# Reading the interface of a YbaK minibinder

The surface this binder covers on YbaK, a Cys-tRNA(Pro)/Cys-tRNA(Cys) deacylase from Alphaproteobacteria, spans strands, loops and short stretches of helix. It presents lysines and arginines alongside hydrophobic side chains and exposed backbone. The binder is a helical protein of 74 residues. All complexes here are computer models, and every outcome is predicted rather than measured.

Target sequence: MADVHERLIALFNEHGARYHVIEHEPEGRSEAISRIRGNHPSQAMKAIVVSVRGGGGGKRNALAVIPGDRRLDMKALLGVLGAQKGRFTTAEEAEMLSGCVMGAVPPFSFRKDLPLIVDNECTVNTKVVFNAGRLDRSVFIALEDYVAVAKPRFADISGS

Starting binder sequence: MTIEQKILAYFYAEEYDKSKKEFNKLLDSDLSPSEKLDIVNRVAYEMMMNGKAEIFSSYYSPEENQKLFDAVPD

The predicted pose of the binder on its target:
């Protein structure tokens, strides 16, 4: 199973998830992709790889997920992770950690050393949408099915 | 204009050579490592959200990125 997109589709089918795939022109920019897909930005999930350190846990990474119309609150995320300092990864680091080019990272982690933290505001809609491992592929999925498959930790990690 | 504002203004104008030059001035400045990290994080975030993570990666070597991160006190 070499492709993250195909891995996701297999997981969704295995769980009987209510989802559909959208094929579109390659696009990873949050606002642009919502226009192409025709979704409200609050339905979009932006997955961001961060590197953190401190608080006795050493250097480690996390996958933070926020709605398309909100901004990451790094201080809040650090608090959730028990860390003192954080930085964003390079494009190459994000690809190594996620298996996807930046902009195509889905809101899923397949690694124990990459905790998945999802912002509570991602739950305001009954359907969510994200780029699914490729810049030209997105998935709309019922929120309940996303949660069942991804098993995220929820926290308040965004601001307006 | 602050150095952060100059970096972003040139970035939004798609004048990436000038934006990078201001970014290098940030790294070479007398600001503390903590202040530099805060600005770098805000700049990186703006570039990522605009689909320009590769541009940010071109401003900042992996070694420089890690060196700054390591220099910030706990």
């Amino acid at each position: 199973m070499a492709d993250v997109h195909e891995r996701l589709i297999a997981l969704f089918n295995e769980h009987g998830a209510r989802y559909h795939v959208i094929e579109h022109e390659p696009e990873g920019r949050s606002e642009a992709i919502s226009r192409i897909r025709g979704n409200h930005p609050s339905q979009a999930m932006k997955a961001i790889v961060v590197s953190v350190r401190g608080g006795g846990g050493g250097k480690r990474n996390a996958l933070a997920v926020i709605p398309g119309d909100r901004r990451l609150d790094m201080k809040a995320l650090l608090g959730v992770l028990g860390a003192q300092k954080g930085r964003f990864t390079t494009a190459e680091e994000a690809e190594m950690l996620s298996g996807c080019v930046m902009g195509a990272v889905p809101p899923f982690s397949f690694r124990k050393d990459l905790p998945l933290i999802v912002d509570n505001e991602c739950t305001v809609n009954t359907k969510v949408v994200f780029n699914a491992g490729r810049l030209d592929r997105s998935v709309f999925i019922a929120l309940e099915d996303y949660v069942a498959v991804a098993k995220p930790r929820f926290a308040d990690i965004s601001g307006s | 204009m602050t150095i952060e504002q100059k970096i972003l203004a040139y970035f939004y104008a798609e004048e990436y050579d000038k934006s990078k030059k201001e970014f290098n001035k940030l790294l070479d400045s007398d600001l503390s490592p903590s202040e530099k990290l805060d600005i770098v994080n805000r700049v990186a975030y703006e570039m990522m959200m605009n689909g320009k993570a590769e541009i940010f990666s071109s401003y900042y070597s992996p070694e420089e990125n890690q060196k700054l991160f390591d220099a910030v006190p706990d």

Each design mutates the incumbent, the best binder so far, and is compared with it.

## 1. M48I

What happens when methionine 48, in the binder's third helix, becomes isoleucine?

Result: M48I is predicted to be beneficial, and this design becomes the incumbent. Both side chains rest against target F88 and M102, so the contacts alone do not explain the gain. The branched, less flexible isoleucine may fit this hydrophobic patch with less loss of freedom.

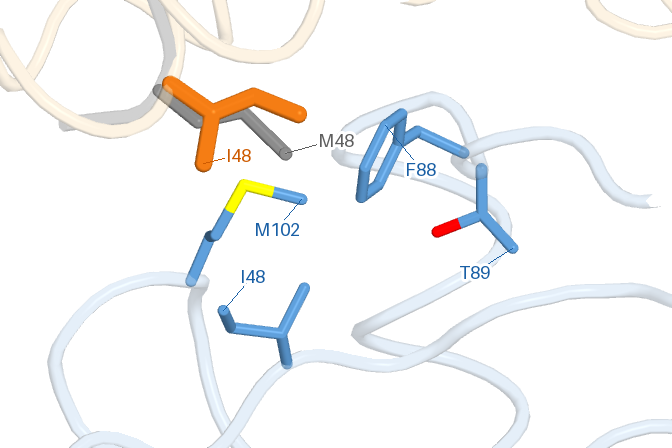
M48I, with the old side chain in gray, the new one in orange and target I48, F88, T89 and M102 in blue. Only one of the repeated predictions is pictured each time, with dashes for its possible hydrogen bonds; some don't hold up in repeat predictions, and the text doesn't count them.

## 2. Y45W

How does tryptophan fare in place of the binder's Y45, also in helix 3?

Result: The prediction for Y45W is strongly deleterious. Tyrosine lies against target R71, L72 and F88 and hydrogen-bonds to the L72 backbone. Tryptophan keeps those neighbors and reaches target I48 and I66, but loses the hydrogen bond. Extra hydrophobic contact apparently cannot replace it.

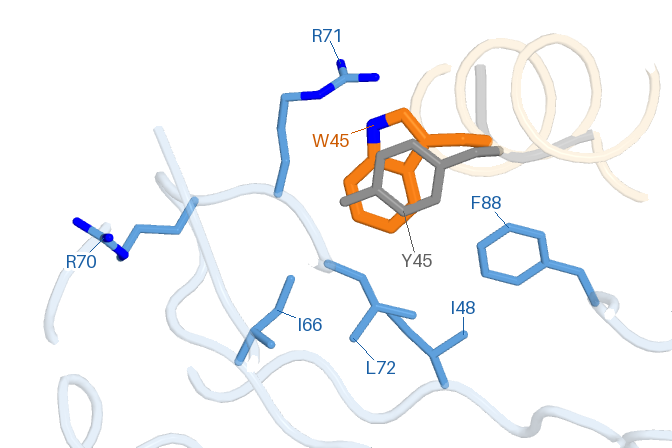
Y45W among target I48, I66, R71, L72 and F88.

## 3. Y45T and E46Q

What follows from placing threonine and glutamine at these adjacent helix 3 positions?

Result: Together, Y45T and E46Q are predicted to be strongly deleterious. Threonine reaches only target R71, giving up F88 and the bond to L72, while glutamine loses the salt bridge to R71. Binder I48 also parts from target M102. Either mutation could contribute, and this design does not separate them.

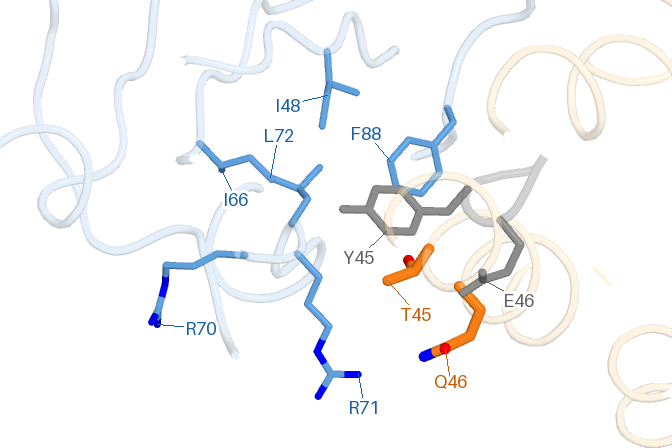
Y45T and E46Q near target R70, R71, L72 and F88.

## 4. F69L

In binder helix 5, what is the effect of exchanging phenylalanine for leucine?

Result: F69L is predicted to be neutral, so the incumbent stays. Leucine loses touch with target S51 and V52, but retains R53, K85, G86 and R87, along with the hydrogen bond from its own backbone to R53. The aromatic ring seems dispensable in this setting.

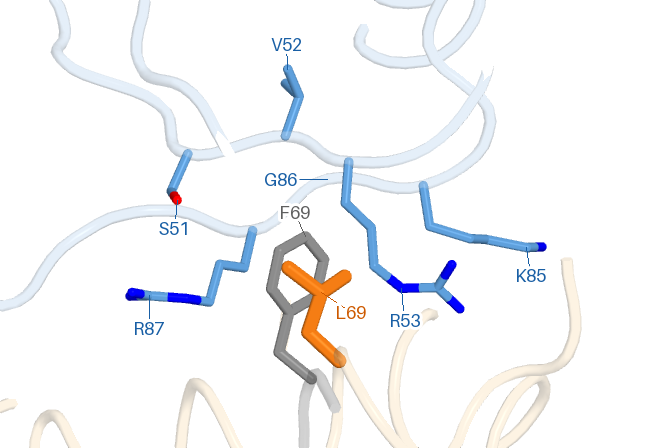
F69L beside target S51, V52, R53, K85, G86 and R87.

## 5. E46Q and P73G

Suppose E46Q in helix 3 is paired with P73G in the binder's terminal loop. How does the design compare?

Result: The pair is predicted to be deleterious. Glutamine only grazes target R71, where glutamate forms a salt bridge. Proline has marginal contact with target R53 and K85, and glycine has no stable partner. Lost charge pairing, a looser tail or both could be responsible.

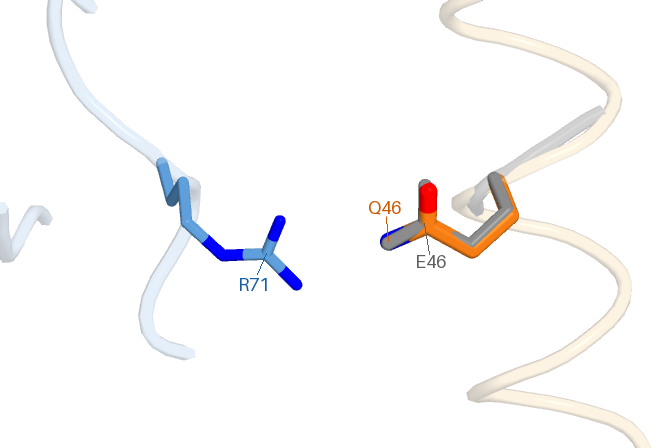
E46Q next to target R71.

## 6. F69D

What does aspartate do at binder position 69, which faces basic target residues?

Result: A strongly deleterious effect is predicted for F69D. Aspartate forms a salt bridge with target R53 and still meets R87, but gives up S51, V52, K85 and G86. Binder N65 also loses its hydrogen bond to the target F88 backbone. Stripping water from a carboxylate here may cost more than the salt bridge returns.

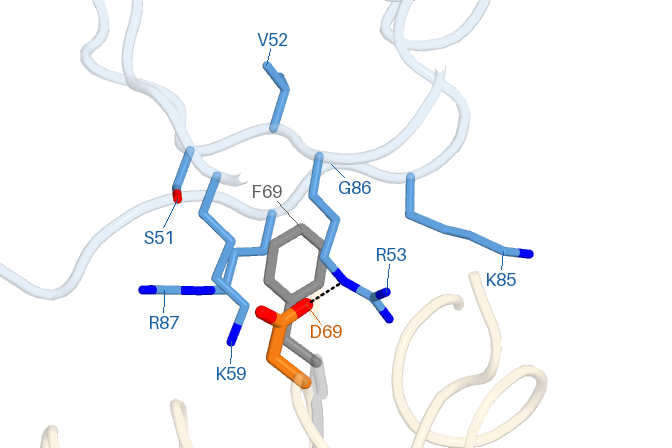
F69D with target R53, K59, K85 and R87.

## 7. I48H

How does histidine compare with isoleucine at binder position 48?

Result: I48H is predicted to be strongly deleterious. Histidine stays against target M102 but no longer meets F88. Its polar ring probably suits this hydrophobic patch less well than either isoleucine or methionine.

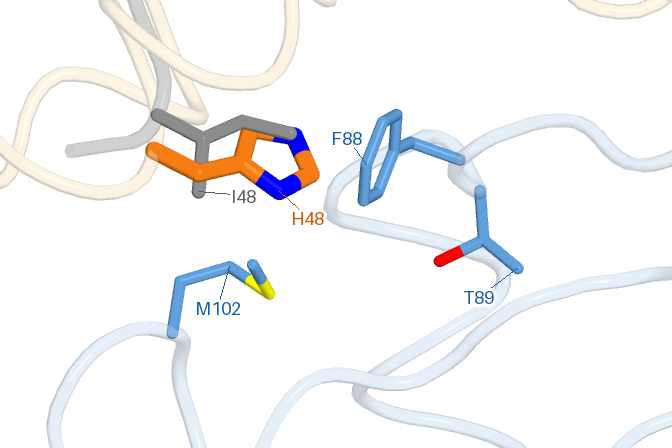
I48H facing target F88, T89 and M102.

## 8. F69E and D70W

What if binder helix 5 takes glutamate at 69 and tryptophan at 70?

Result: This combination is predicted to be strongly deleterious. Glutamate makes a salt bridge with target R87 but loses most of the ring's contacts. Tryptophan gives up the salt bridge to target K59 and merely brushes R53. Binder N65 and Q66 lose hydrogen bonds too. The outcome resembles that of F69D, although glutamate cannot be blamed alone.

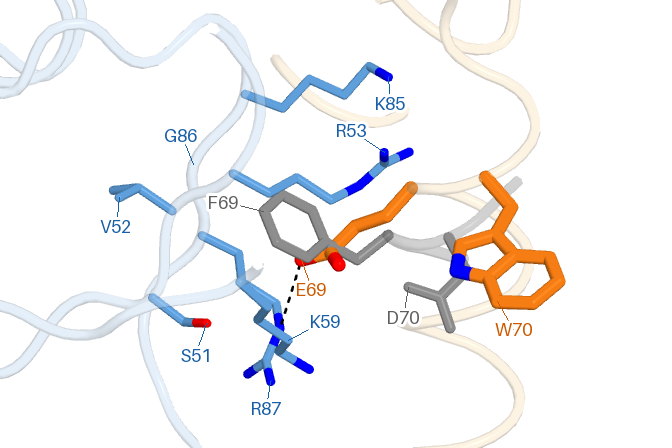
F69E and D70W alongside target R53, K59, K85 and R87.

## 9. A44M

What comes of lengthening A44, in binder helix 3, to methionine?

Result: The predicted effect of A44M is neutral, and alanine is retained. Methionine keeps the contact with target F88 and extends to T89, while binder S57 loses its hydrogen bond to the target A91 backbone. Gain and loss may cancel.

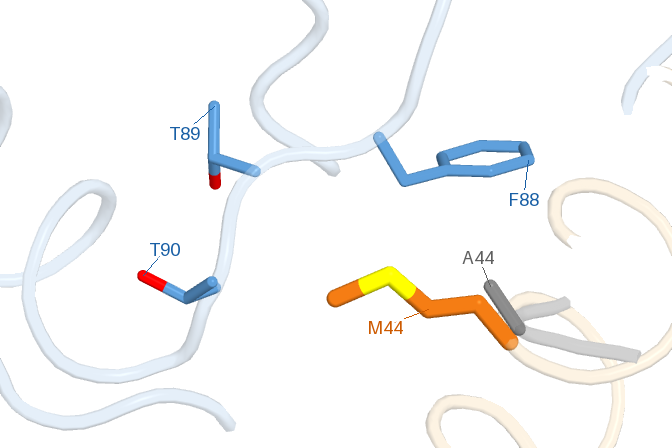
A44M near target F88, T89 and T90.

## 10. Y60I and N65F

How does the binder respond to isoleucine at loop position 60 together with phenylalanine at 65 in helix 5?

Result: Y60I with N65F is predicted to be beneficial, and both join M48I in the incumbent. Position 60 only skims target T90, before and after. Asparagine 65 touches target R87 and hydrogen-bonds to the F88 backbone, whereas phenylalanine lies across R87, F88 and T89.

Binder N41 now bonds to that backbone and contacts target R87, though binder I48 loses target F88 and binder F69 loses target S51. Broader packing at 65 is a plausible cause of the gain, but neither mutation is tested alone.

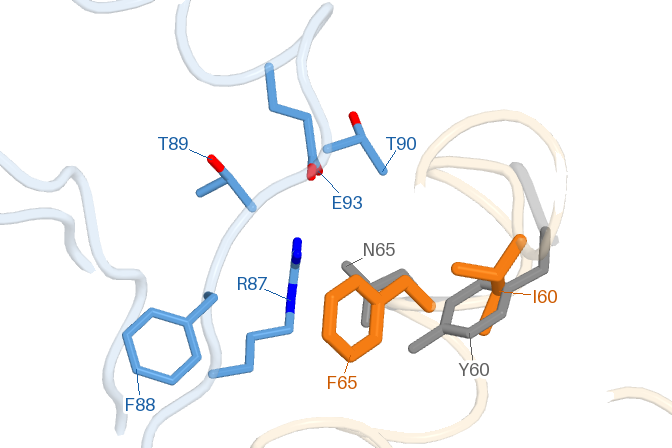
N65F and Y60I with target R87, F88, T89, T90 and E93.

## 11. F69L

With I60 and F65 in the binder, how does leucine fare at 69?

Result: Here F69L is predicted to be deleterious. Leucine leans only on target R53, and its backbone hydrogen bond moves to target K85. Binder N41 loses its contacts with target R87 and F88, and a new salt bridge from binder D38 to target K75 apparently does not compensate. Comparison with design 4 suggests that a mutation's effect depends on the surrounding sequence.

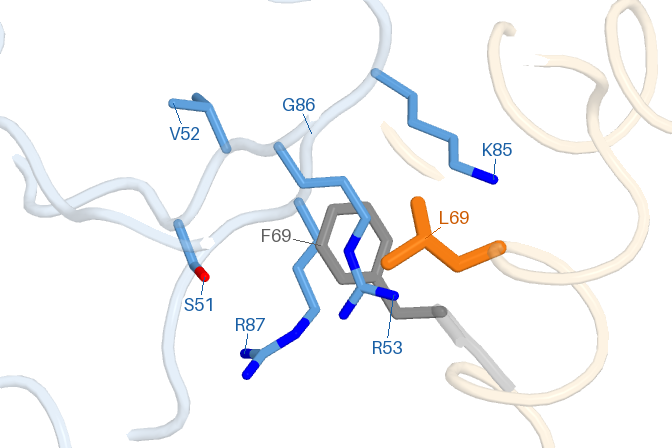
F69L among target V52, R53, K85, G86 and R87.

## 12. A53E

What is the outcome of putting glutamate at position 53 in binder helix 4?

Result: A53E is predicted to be neutral and is not carried forward. Like alanine, glutamate touches target M102, perhaps through its nonpolar stem. Elsewhere, binder M49 gains a backbone hydrogen bond with target S30, while binder N41 loses its bond to target F88. Such shifts may offset each other.

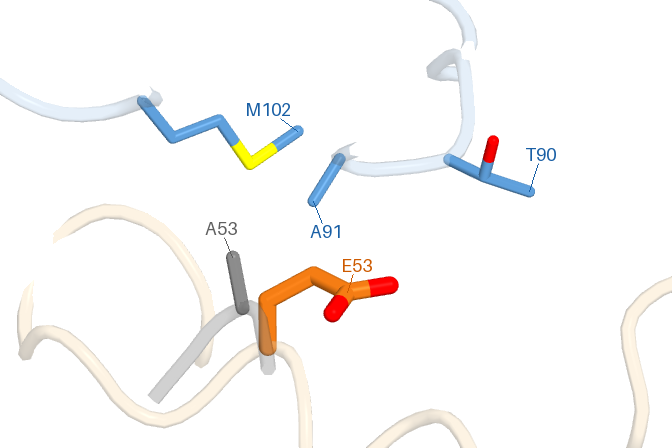
A53E beside target T90, A91 and M102.

## 13. P62A

How does replacing proline with alanine early in binder helix 5 affect the design?

Result: P62A is predicted to be beneficial and enters the incumbent. Proline touches target T90 and E93, and alanine only E93, so no new contact explains the improvement. Removing the proline ring may let the helix settle more comfortably.

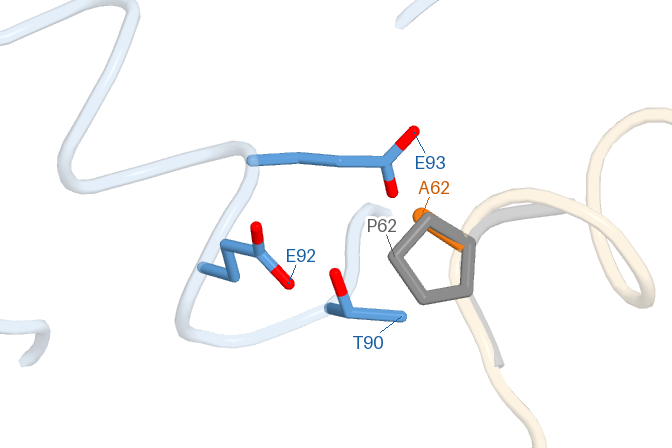
P62A near target T90, E92 and E93.

## 14. S61Q

What happens when the binder's neighboring loop serine becomes glutamine?

Result: The prediction for S61Q is neutral, leaving the incumbent unchanged. Either residue makes only glancing contact with target T90, which suggests that this position contributes little to the interface.

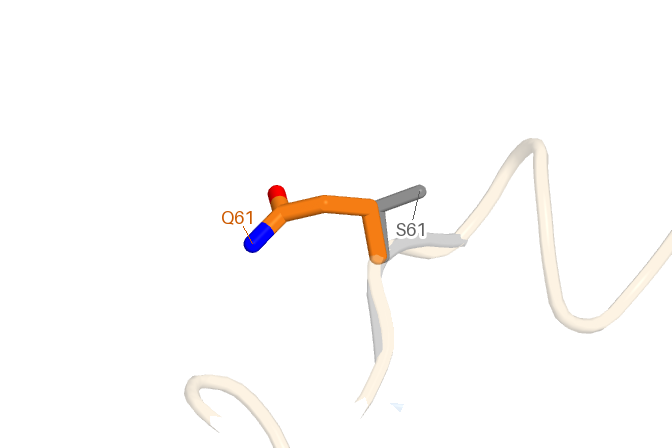
S61Q, with no target residue close enough to be drawn.

## 15. Y45F

What is the effect of removing the hydroxyl from binder Y45?

Result: Y45F is predicted to be strongly deleterious. Phenylalanine keeps target R71, L72 and F88 and adds target I48 and I66, but its side chain cannot hydrogen-bond to the L72 backbone. Other contacts shift as well, yet tryptophan, threonine and phenylalanine all lack this bond, pointing to the hydroxyl as the likely requirement.

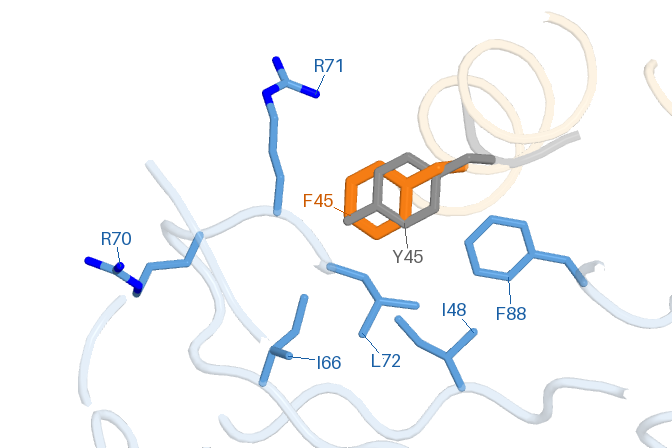
Y45F amid target I48, I66, R71, L72 and F88.

## 16. F69Y

And what is the effect of adding a hydroxyl to binder F69?

Result: A deleterious outcome is predicted for F69Y. Tyrosine remains against target K85, G86 and R87 but leaves V52 and R53, and its backbone hydrogen bond switches from R53 to K85. As in design 11, binder N41 loses target R87 and F88. The hydroxyl may force the residue to sit differently.

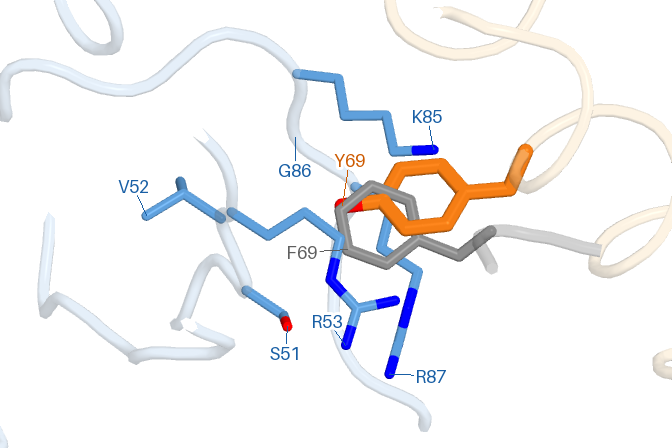
F69Y with target V52, R53, K85, G86 and R87.

## 17. F69S

How does a small, polar serine fare at binder position 69?

Result: F69S is predicted to be neutral, so phenylalanine stays. Serine gives up the ring's packing but preserves the backbone hydrogen bond to target R53 and adds one from its side chain. Binder Q66 also settles against target R87. These gains may make up for the missing ring.

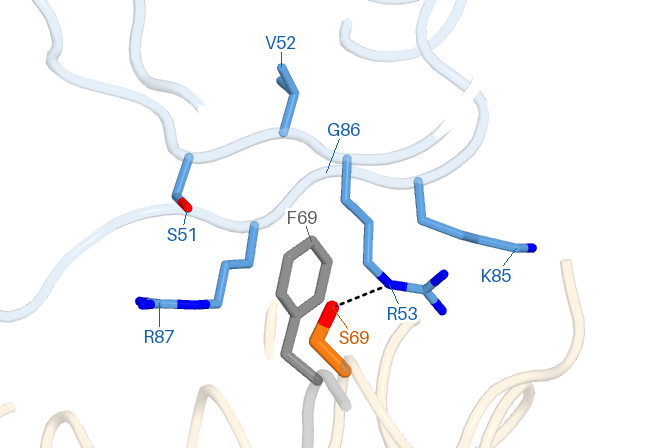
F69S beside target V52, R53, K85, G86 and R87.

## What this target wants from a binder

The best design overall is design 13, carrying M48I, Y60I, P62A and N65F. It is predicted to be far better than the starting binder, and its interface is modeled with confidence.

Final binder sequence: MTIEQKILAYFYAEEYDKSKKEFNKLLDSDLSPSEKLDIVNRVAYEMIMNGKAEIFSSYISAEEFQKLFDAVPD

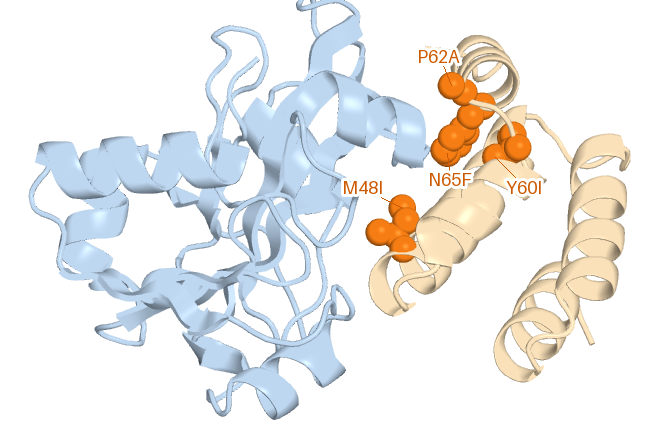
The final complex, with the target in pale blue, the binder in pale orange and side chains that differ from the start as orange spheres.

In binder helix 3, the predictions favor tyrosine at 45, bonded to the target L72 backbone, and isoleucine at 48, against target M102. They also appear to favor keeping binder N41 against target G86 through F88. Acidic residues at binder 46 and 70 pair with target R71 and K59 and seem worth retaining, although neither is changed alone.

In helix 5, the predictions favor alanine at 62 and phenylalanine at 65, the latter together with isoleucine at loop position 60. Position 69 accepts phenylalanine or serine, while leucine depends on context. Every tolerated residue there is uncharged and keeps its backbone hydrogen bond to target R53. Binder positions 44, 53 and 61 accept the mutations tried without gain.

The predictions disfavor replacing binder Y45, even with another aromatic residue, placing histidine at 48, or putting tyrosine or an acid at 69, despite the positive charges nearby.